# Fitting a helical minibinder to a T9SS sorting domain

How can a small protein cover an oily patch while satisfying the charges and backbone groups around it? Nonpolar side chains gain from being shielded from water, but polar groups pay for burial unless they find a partner. The site considered here, on a T9SS type A sorting domain-containing protein from Flavobacteriaceae, has both kinds. Every structure and every effect on binding below is a model's estimate, not a measurement.

The target sequence: MKILYLTAFLLVSLWSYGQEKPTAETGPSQEIPNFKLYPNPAYSDVVYITSDYNDTKIITVYDVLGEVVLRDRISTNSLNISRLVPGVYVLQVKERHKSMTRKLVVK

The starting 76-residue binder: MKKEEYYYYYNQYLKKYLKYALLLRRKGKDLAKYKEKMQEFLDYLDDDEYDNHDEEEIEKKPEEFFKEMDEFLKEA

Co-folded model of the target and the binder:
């Protein structure tokens, strides 16, 4: 049984952007450099999103079921999350043709 | 497993999770049926707990989850 799970894991890894993981890549699919999201868990109405670019970011927050519950465009490092009820969310950030995906926990 | 390697897998699994969630929604599936399993998977993905995941655990749970998601997509 363990061998079957290992094989499926490898197949999953191969299908993520053509399977490469620890190779230095410099393309539009690269992750945002020095990306930080804090605090996480979030206990207040604001979280901070920073990067080496510190440029305008497009924020999309999805609930567990993939429903968009917040979209915002920020030119500062602060994101207002006051409309999010406590729960677990998936946060996607786009900055300068790069992207980052994080789990956001709101308490 | 190294911290950087874990974060690479964490990000890939989270992106894949979102792809499945959006696909299930596009196909009009009753997402309430999947919610508990989807929540359990998100709770499993912890970006601060590298040392608590051995190689066998980090492979097995995502494999099981995505296999179930594939089955849900194939249901009429």

The target's strands present Y62, V88, V90 and the stretch from M100 to K103, while a loop supplies V64, L65, G66 and E67. The binder meets them mainly with helices 1 and 2. Each step mutates the working design, the best so far, and is compared with it.

## L18F/E63L

What follows from an aromatic ring in helix 1 and a leucine in helix 3? Predicted affinity falls sharply. Binder L18 packs against target Y62 and V90, whereas binder E63 has no stable contact. The mutant cannot be placed reliably, so its contacts are unknown. Phenylalanine may be too bulky for the space leucine fills, though the two mutations are not tested separately. Neither is kept.

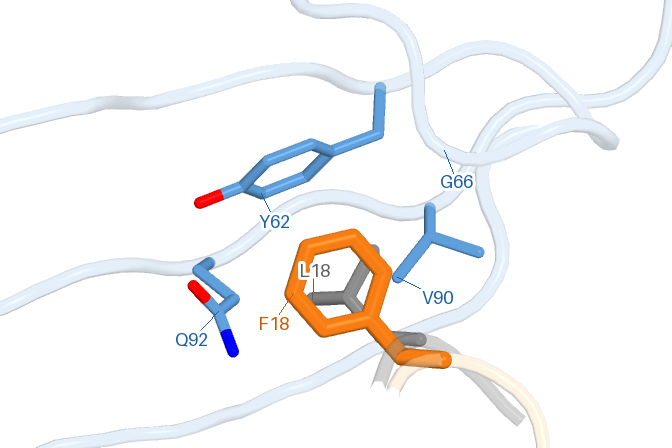
L18F near target Y62, G66, V90 and Q92, with the old side chain gray, the new one orange and the target's residues blue. Here and below, any dashes link polar atoms that lie close in one sampled model; some don't hold up in repeat predictions, and the text doesn't count them.

## L42A/L45H

How does the binder fare with alanine in helix 2 and histidine in the following loop? It is predicted to bind far more weakly. Binder L42 covers target V64, V88 and V90, and both leucines make backbone hydrogen bonds with target K103. No trustworthy pose emerges for the mutant. Alanine probably leaves the valines poorly covered, and histidine may add to the cost. Both leucines stay.

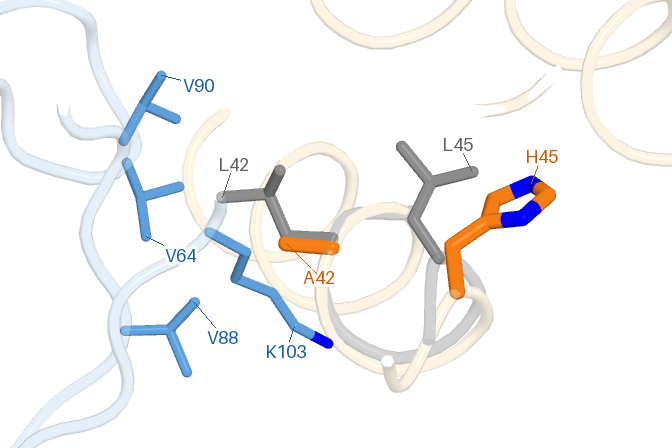
L42A/L45H laid onto the earlier pose, with target V64, V88, V90 and K103.

## E59L/E63D

What if one helix 3 glutamate becomes leucine and another is shortened to aspartate? Computed binding is essentially unchanged. Neither position holds a steady contact with the target before or after, which may explain the indifference even though the pose shifts. The working design stays as it is.

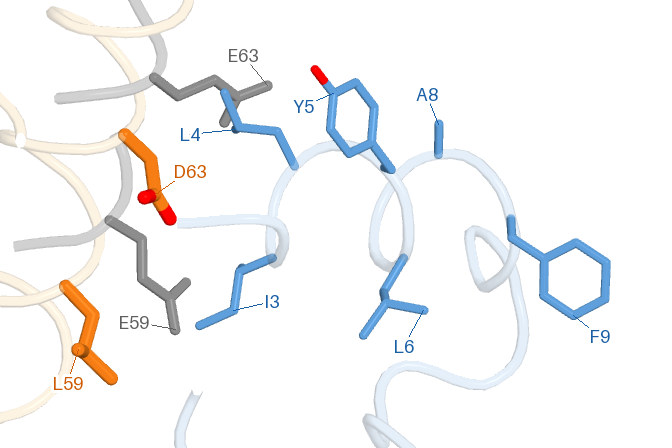
E59L/E63D with target I3, L4, Y5, L6, A8 and F9.

## A21V/Q39L

What do valine in helix 1 and leucine in helix 2 bring? The pair is predicted to boost binding. Binder A21 only grazes target L65 and G66, but valine packs against L65. Binder Q39 rests on target V64, and leucine reaches V88 as well. The pose shifts, and binder M38 loses touch with L65.

Both mutations put branched hydrocarbon against nonpolar target side chains, a plausible source of the gain, although their shares are unknown. Both enter the working design.

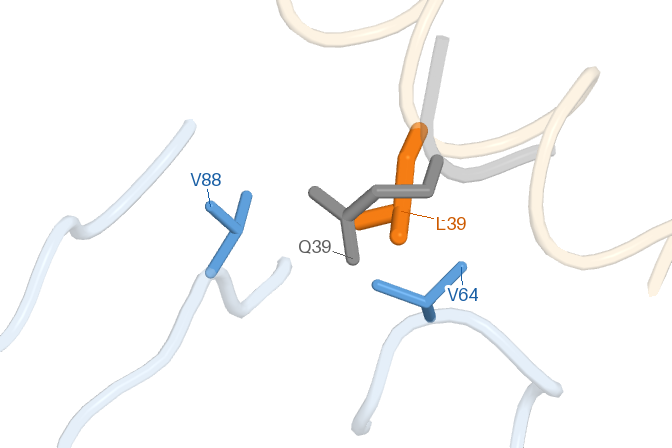
Q39L beside target V64 and V88.

## K15E/D43S

Does it matter if a helix 1 charge is reversed and a helix 2 charge removed? Predicted affinity holds about level. Binder E15 packs on target T101, which lysine merely brushed, and S43 stays as marginal to target K103 as aspartate was. Both positions seem to lie at the rim, where water can accommodate either charge. The pair is not adopted.

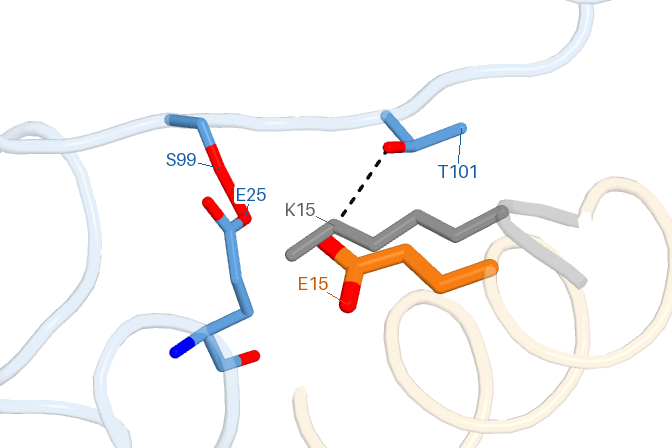
K15E with target E25, S99 and T101.

## L39F/D43P

How does helix 2 respond to phenylalanine and proline? Computed binding goes down. Binder F39 contacts the same target V64 and V88 as leucine, so the ring finds no new partner. A backbone hydrogen bond with target K103 appears at P43 and disappears at L42, while binder Y10 gains packing on K103. Proline, which lacks an amide hydrogen, may distort the end of the helix, but the ring could also contribute. Both are discarded.

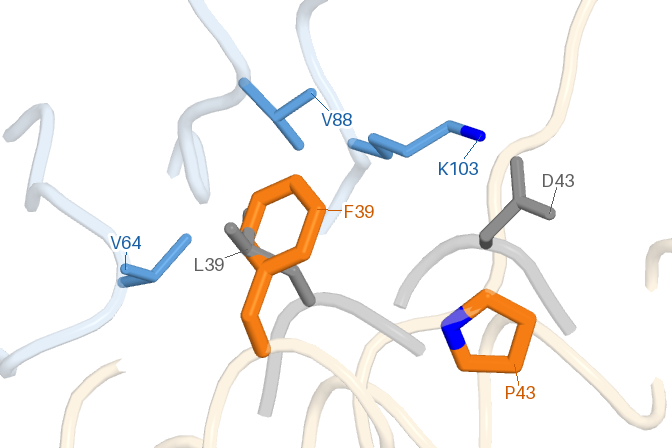
L39F/D43P with target V64, V88 and K103.

## L39M/L42R

What happens when two helix 2 leucines become methionine and arginine? The mutant is predicted to bind more weakly. Both new residues touch only target V64: position 39 loses V88, and position 42 loses V88, V90 and its backbone bond with K103. Binder Y10 and Y17 also lose contacts, and new ones from N11, Q12 and M38 do not compensate. A charged side chain is probably a poor cover for the valines. The leucines remain.

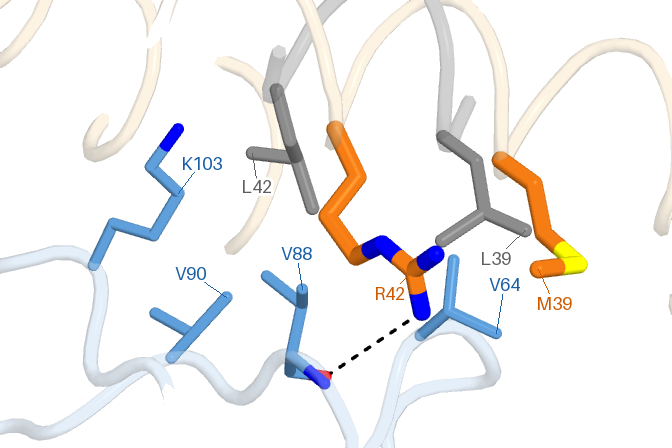
L39M/L42R with target V64, V88, V90 and K103.

## K15R/A32G

What is the effect of arginine in helix 1 and glycine in helix 2? Computed binding barely moves. Binder R15 hydrogen-bonds to target S99, including its backbone, while G32 gives up alanine's faint contact with target L65. Exposed hydrogen bonds often gain little because they replace bonds to water, which may apply here. The working design is unchanged.

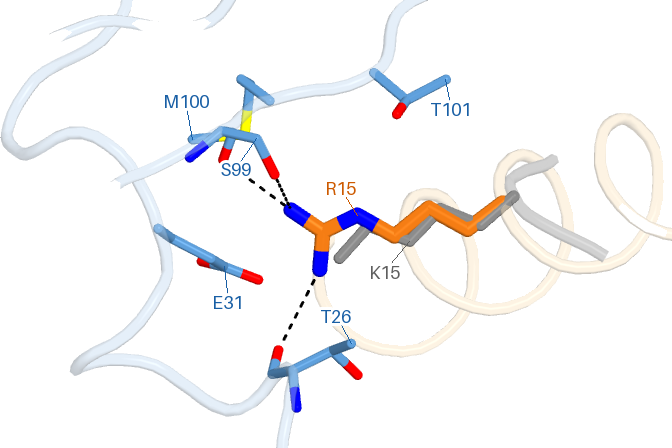
K15R with target T26, E31, S99, M100 and T101.

## R25H/L42K

How do histidine in helix 1 and lysine in helix 2 perform together? They are predicted to diminish binding greatly. In the working design, binder R25 packs on target G66 and E67, hydrogen-bonds to the backbone of L65 and G66, and forms a salt bridge with E67. The mutant has no dependable pose. Histidine is shorter and mostly neutral, and lysine would bring charge to the valines under binder L42, so either could be responsible. Neither is retained.

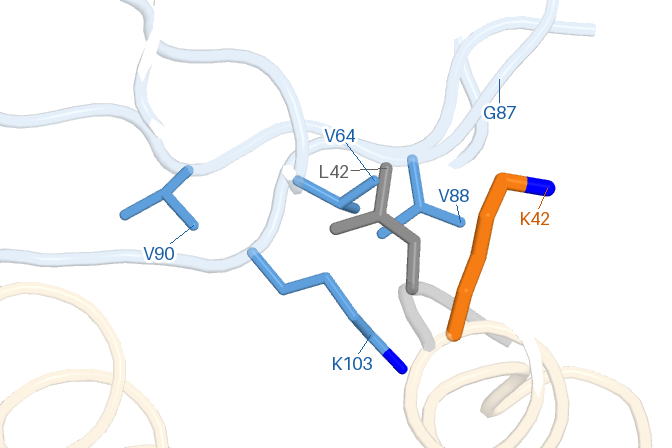
L42K with target V64, G87, V88, V90 and K103.

## L18K/L22M

What if two helix 1 leucines give way to lysine and methionine? Predicted affinity falls steeply. Binder L18 lies on target Y62 and V90, and L22 on Y62 and G66; the mutant's placement is too uncertain to read. Methionine stays nonpolar, so lysine is the likelier problem. With the earlier phenylalanine result, this suggests that position 18 is sensitive to both shape and polarity. The pair is dropped.

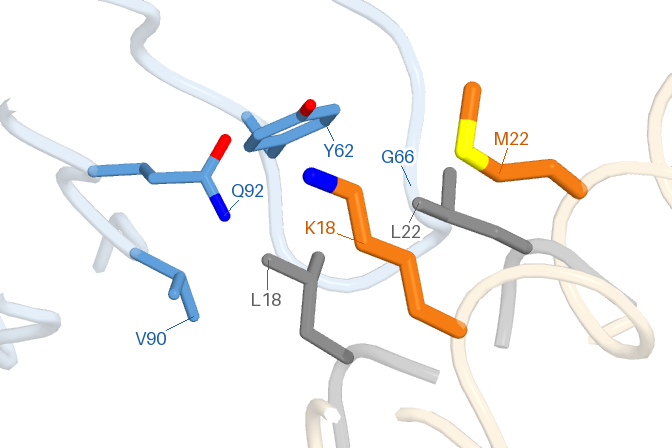
L18K/L22M laid onto the earlier pose, with target Y62, G66, V90 and Q92.

## L22M/L45E

How does the same methionine fare alongside a glutamate in the loop after helix 2? Computed binding goes down. Binder M22 preserves the packing on target Y62 and G66, but E45 loses leucine's backbone bond with target K103 and scarcely touches it. Binder Y8 gains contact with target E31. Although glutamate could in principle pair with lysine, no salt bridge appears, and the lost backbone bond may explain the decline. Neither mutation is carried forward.

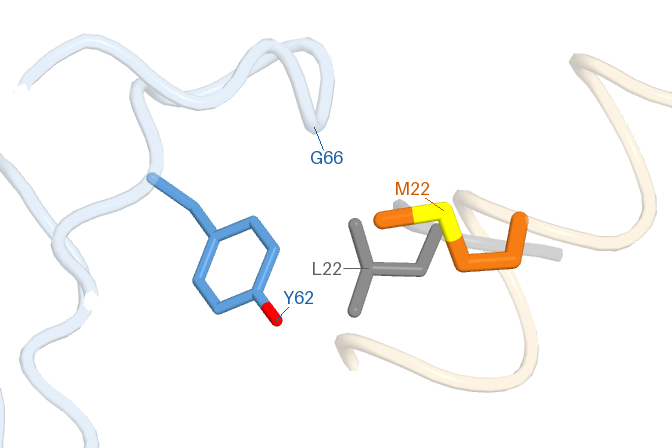
L22M beside target Y62 and G66.

## L14G/L18F

What comes of removing one helix 1 side chain and enlarging another? The binder is predicted to bind much more weakly. Its L14 normally spans target V90, T101, R102 and K103, next to L18 on Y62 and V90. The model finds no convincing arrangement for the mutant. Glycine removes that packing surface and tends to destabilize helices, while F18 has already appeared in one large loss. Both leucines are kept.

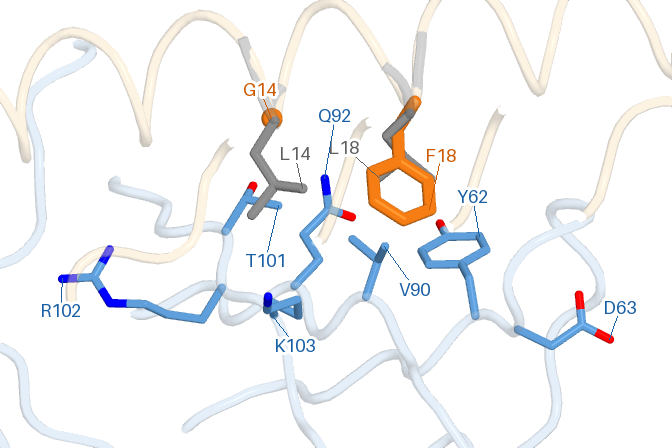
L14G/L18F laid onto the earlier pose, with target Y62, D63, V90, Q92, T101, R102 and K103.

## Y17D/L42H

What do aspartate in helix 1 and histidine in helix 2 do? Predicted affinity falls. Binder Y17 hydrogen-bonds to the backbone of target V64 and packs on V90, whereas the short aspartate makes no lasting contact. In a shifted pose, binder H42 retains target V64, V88 and the backbone bond with K103, but loses V90. Uncovering V90 from both sides is a plausible cause. The pair is set aside.

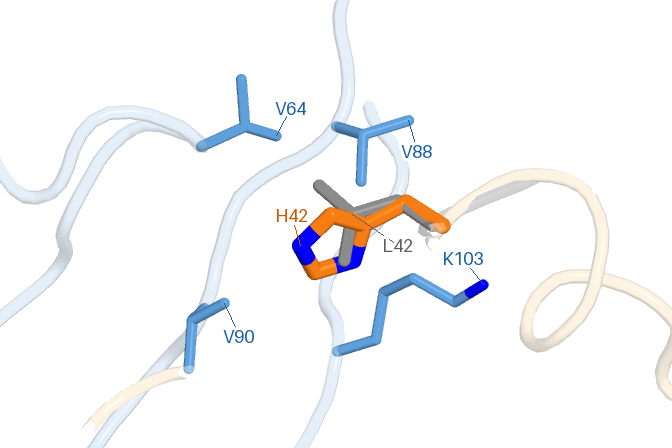
L42H with target V64, V88, V90 and K103, the old binder laid onto the new pose.

## Y10E/M38L

What results from glutamate in helix 1 and leucine in helix 2? Computed binding goes up. Binder E10 gives up tyrosine's hydrogen bond to the backbone of target K103 and sits only loosely by R102 and K103. Binder L38 packs on target V64, as methionine did. Elsewhere, binder Y7 gains packing on target R102, and N11 on M100.

The mutated residues' contacts do not explain the gain. A negative charge near two basic residues may help, as may leucine's lower flexibility. Both join the working design.

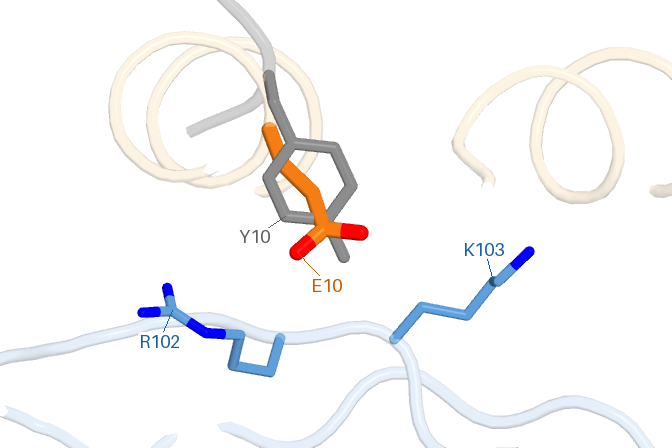
Y10E near target R102 and K103.

## D47E/P62A

How does the binder respond to a longer acid in the loop after helix 2 and alanine in helix 3? It is predicted to bind more tightly. Binder E47 hydrogen-bonds to target N40, which aspartate hardly reached, presumably thanks to the extra methylene. Binder E10 now packs on target R102 and forms a salt bridge with it. Binder position 62 has no steady target contact either way, though replacing proline might steady its helix. Both mutations are carried forward.

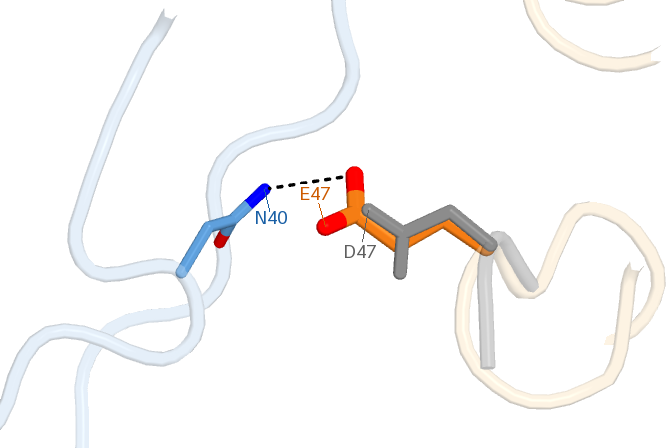
D47E beside target N40.

## E10A/R25K

What if helix 1 loses an acid and trades arginine for lysine? This is predicted to diminish binding severely. Binder A10 loses the packing and salt bridge with target R102. Binder K25 keeps a salt bridge with target E67 but no longer packs on it, and its backbone hydrogen-bond partner changes from L65 to G66. Binder L14 also slips off target V90. The loss may reflect weakening at both ends of the helix. E10 and R25 stay.

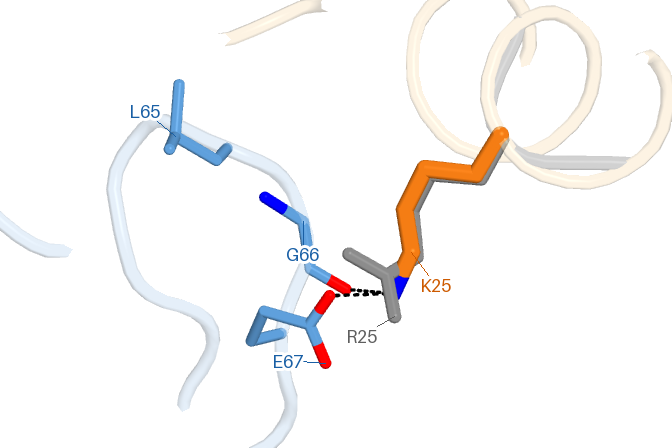
R25K with target L65, G66 and E67, the old binder laid onto the new pose.

## L14E/K15Q

What follows when neighboring helix 1 residues become glutamate and glutamine? Computed binding drops a long way. Binder E14 still packs on target R102 and K103, and hydrogen-bonds to the K103 backbone, but abandons V90 and T101. Binder Q15 packs on T101. Despite added contacts from binder L18, R25 and L39, Y7 and E10 lose packing on R102, and L45 loses its backbone bond with K103.

Since position 15 has tolerated other replacements, E14 is the likelier cause, putting charge where a nonpolar side chain covered V90. Neither is adopted.

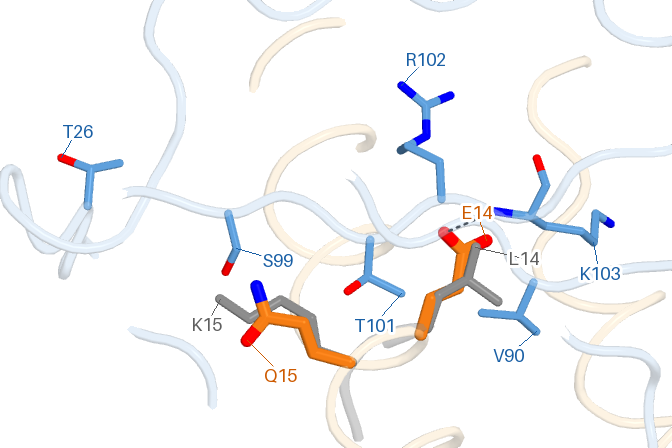
L14E/K15Q with target T26, V90, S99, T101, R102 and K103.

## K15M/D43H

What do methionine in helix 1 and histidine in helix 2 change? Predicted affinity stays about the same. Binder M15 only skims target T101, and H43 remains peripheral to V88 and K103, much like the residues they replace. Binder E10 exchanges its salt bridge with target R102 for a hydrogen bond to the K103 backbone, so that bridge seems replaceable. The working design stands.

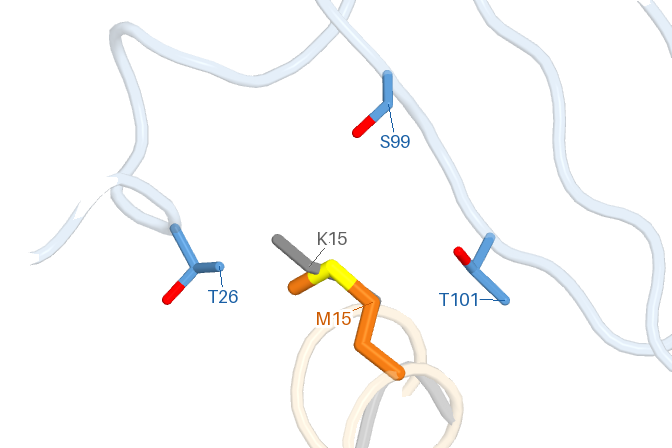
K15M with target T26, S99 and T101.

## The resulting design

The best design carries Y10E/A21V/M38L/Q39L/D47E/P62A. It is predicted to bind far more tightly than the starting binder, and its interface is modelled with confidence.

Its sequence: MKKEEYYYYENQYLKKYLKYVLLLRRKGKDLAKYKEKLLEFLDYLDEDEYDNHDEEEIEKKAEEFFKEMDEFLKEA

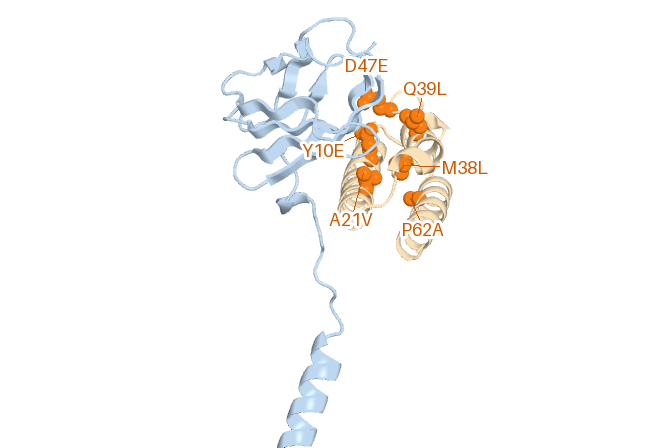
The whole final complex, with the target pale blue, the binder pale orange and side chains that differ from the start as orange spheres.

## What this target wants from a binder

The predictions favor a nonpolar center, with binder leucines 14, 18 and 42 covering target V90 and its neighbors Y62, V64 and V88. Binder Y17 adds both packing and a hydrogen bond to the target backbone. Around these, moderately sized aliphatic residues suit the site: binder V21 against target L65, L22 against Y62, and L38 and L39 against V64.

At the edges, they favor polar side chains long enough to reach a partner: binder R25 for target E67 and the adjacent backbone, E10 near R102, and E47 for N40. The backbone bonds from binder L42 and L45 to target K103 appear worth preserving. Binder positions 15 and 43 accept several side chains with little predicted effect.

Because the mutations come in pairs, individual roles remain inferences. Still, the predictions argue against charge at binder positions 14, 18 and 42, shrinking 14, 17 or 42, phenylalanine at 18 or 39, proline at 43, and replacing R25 or L45.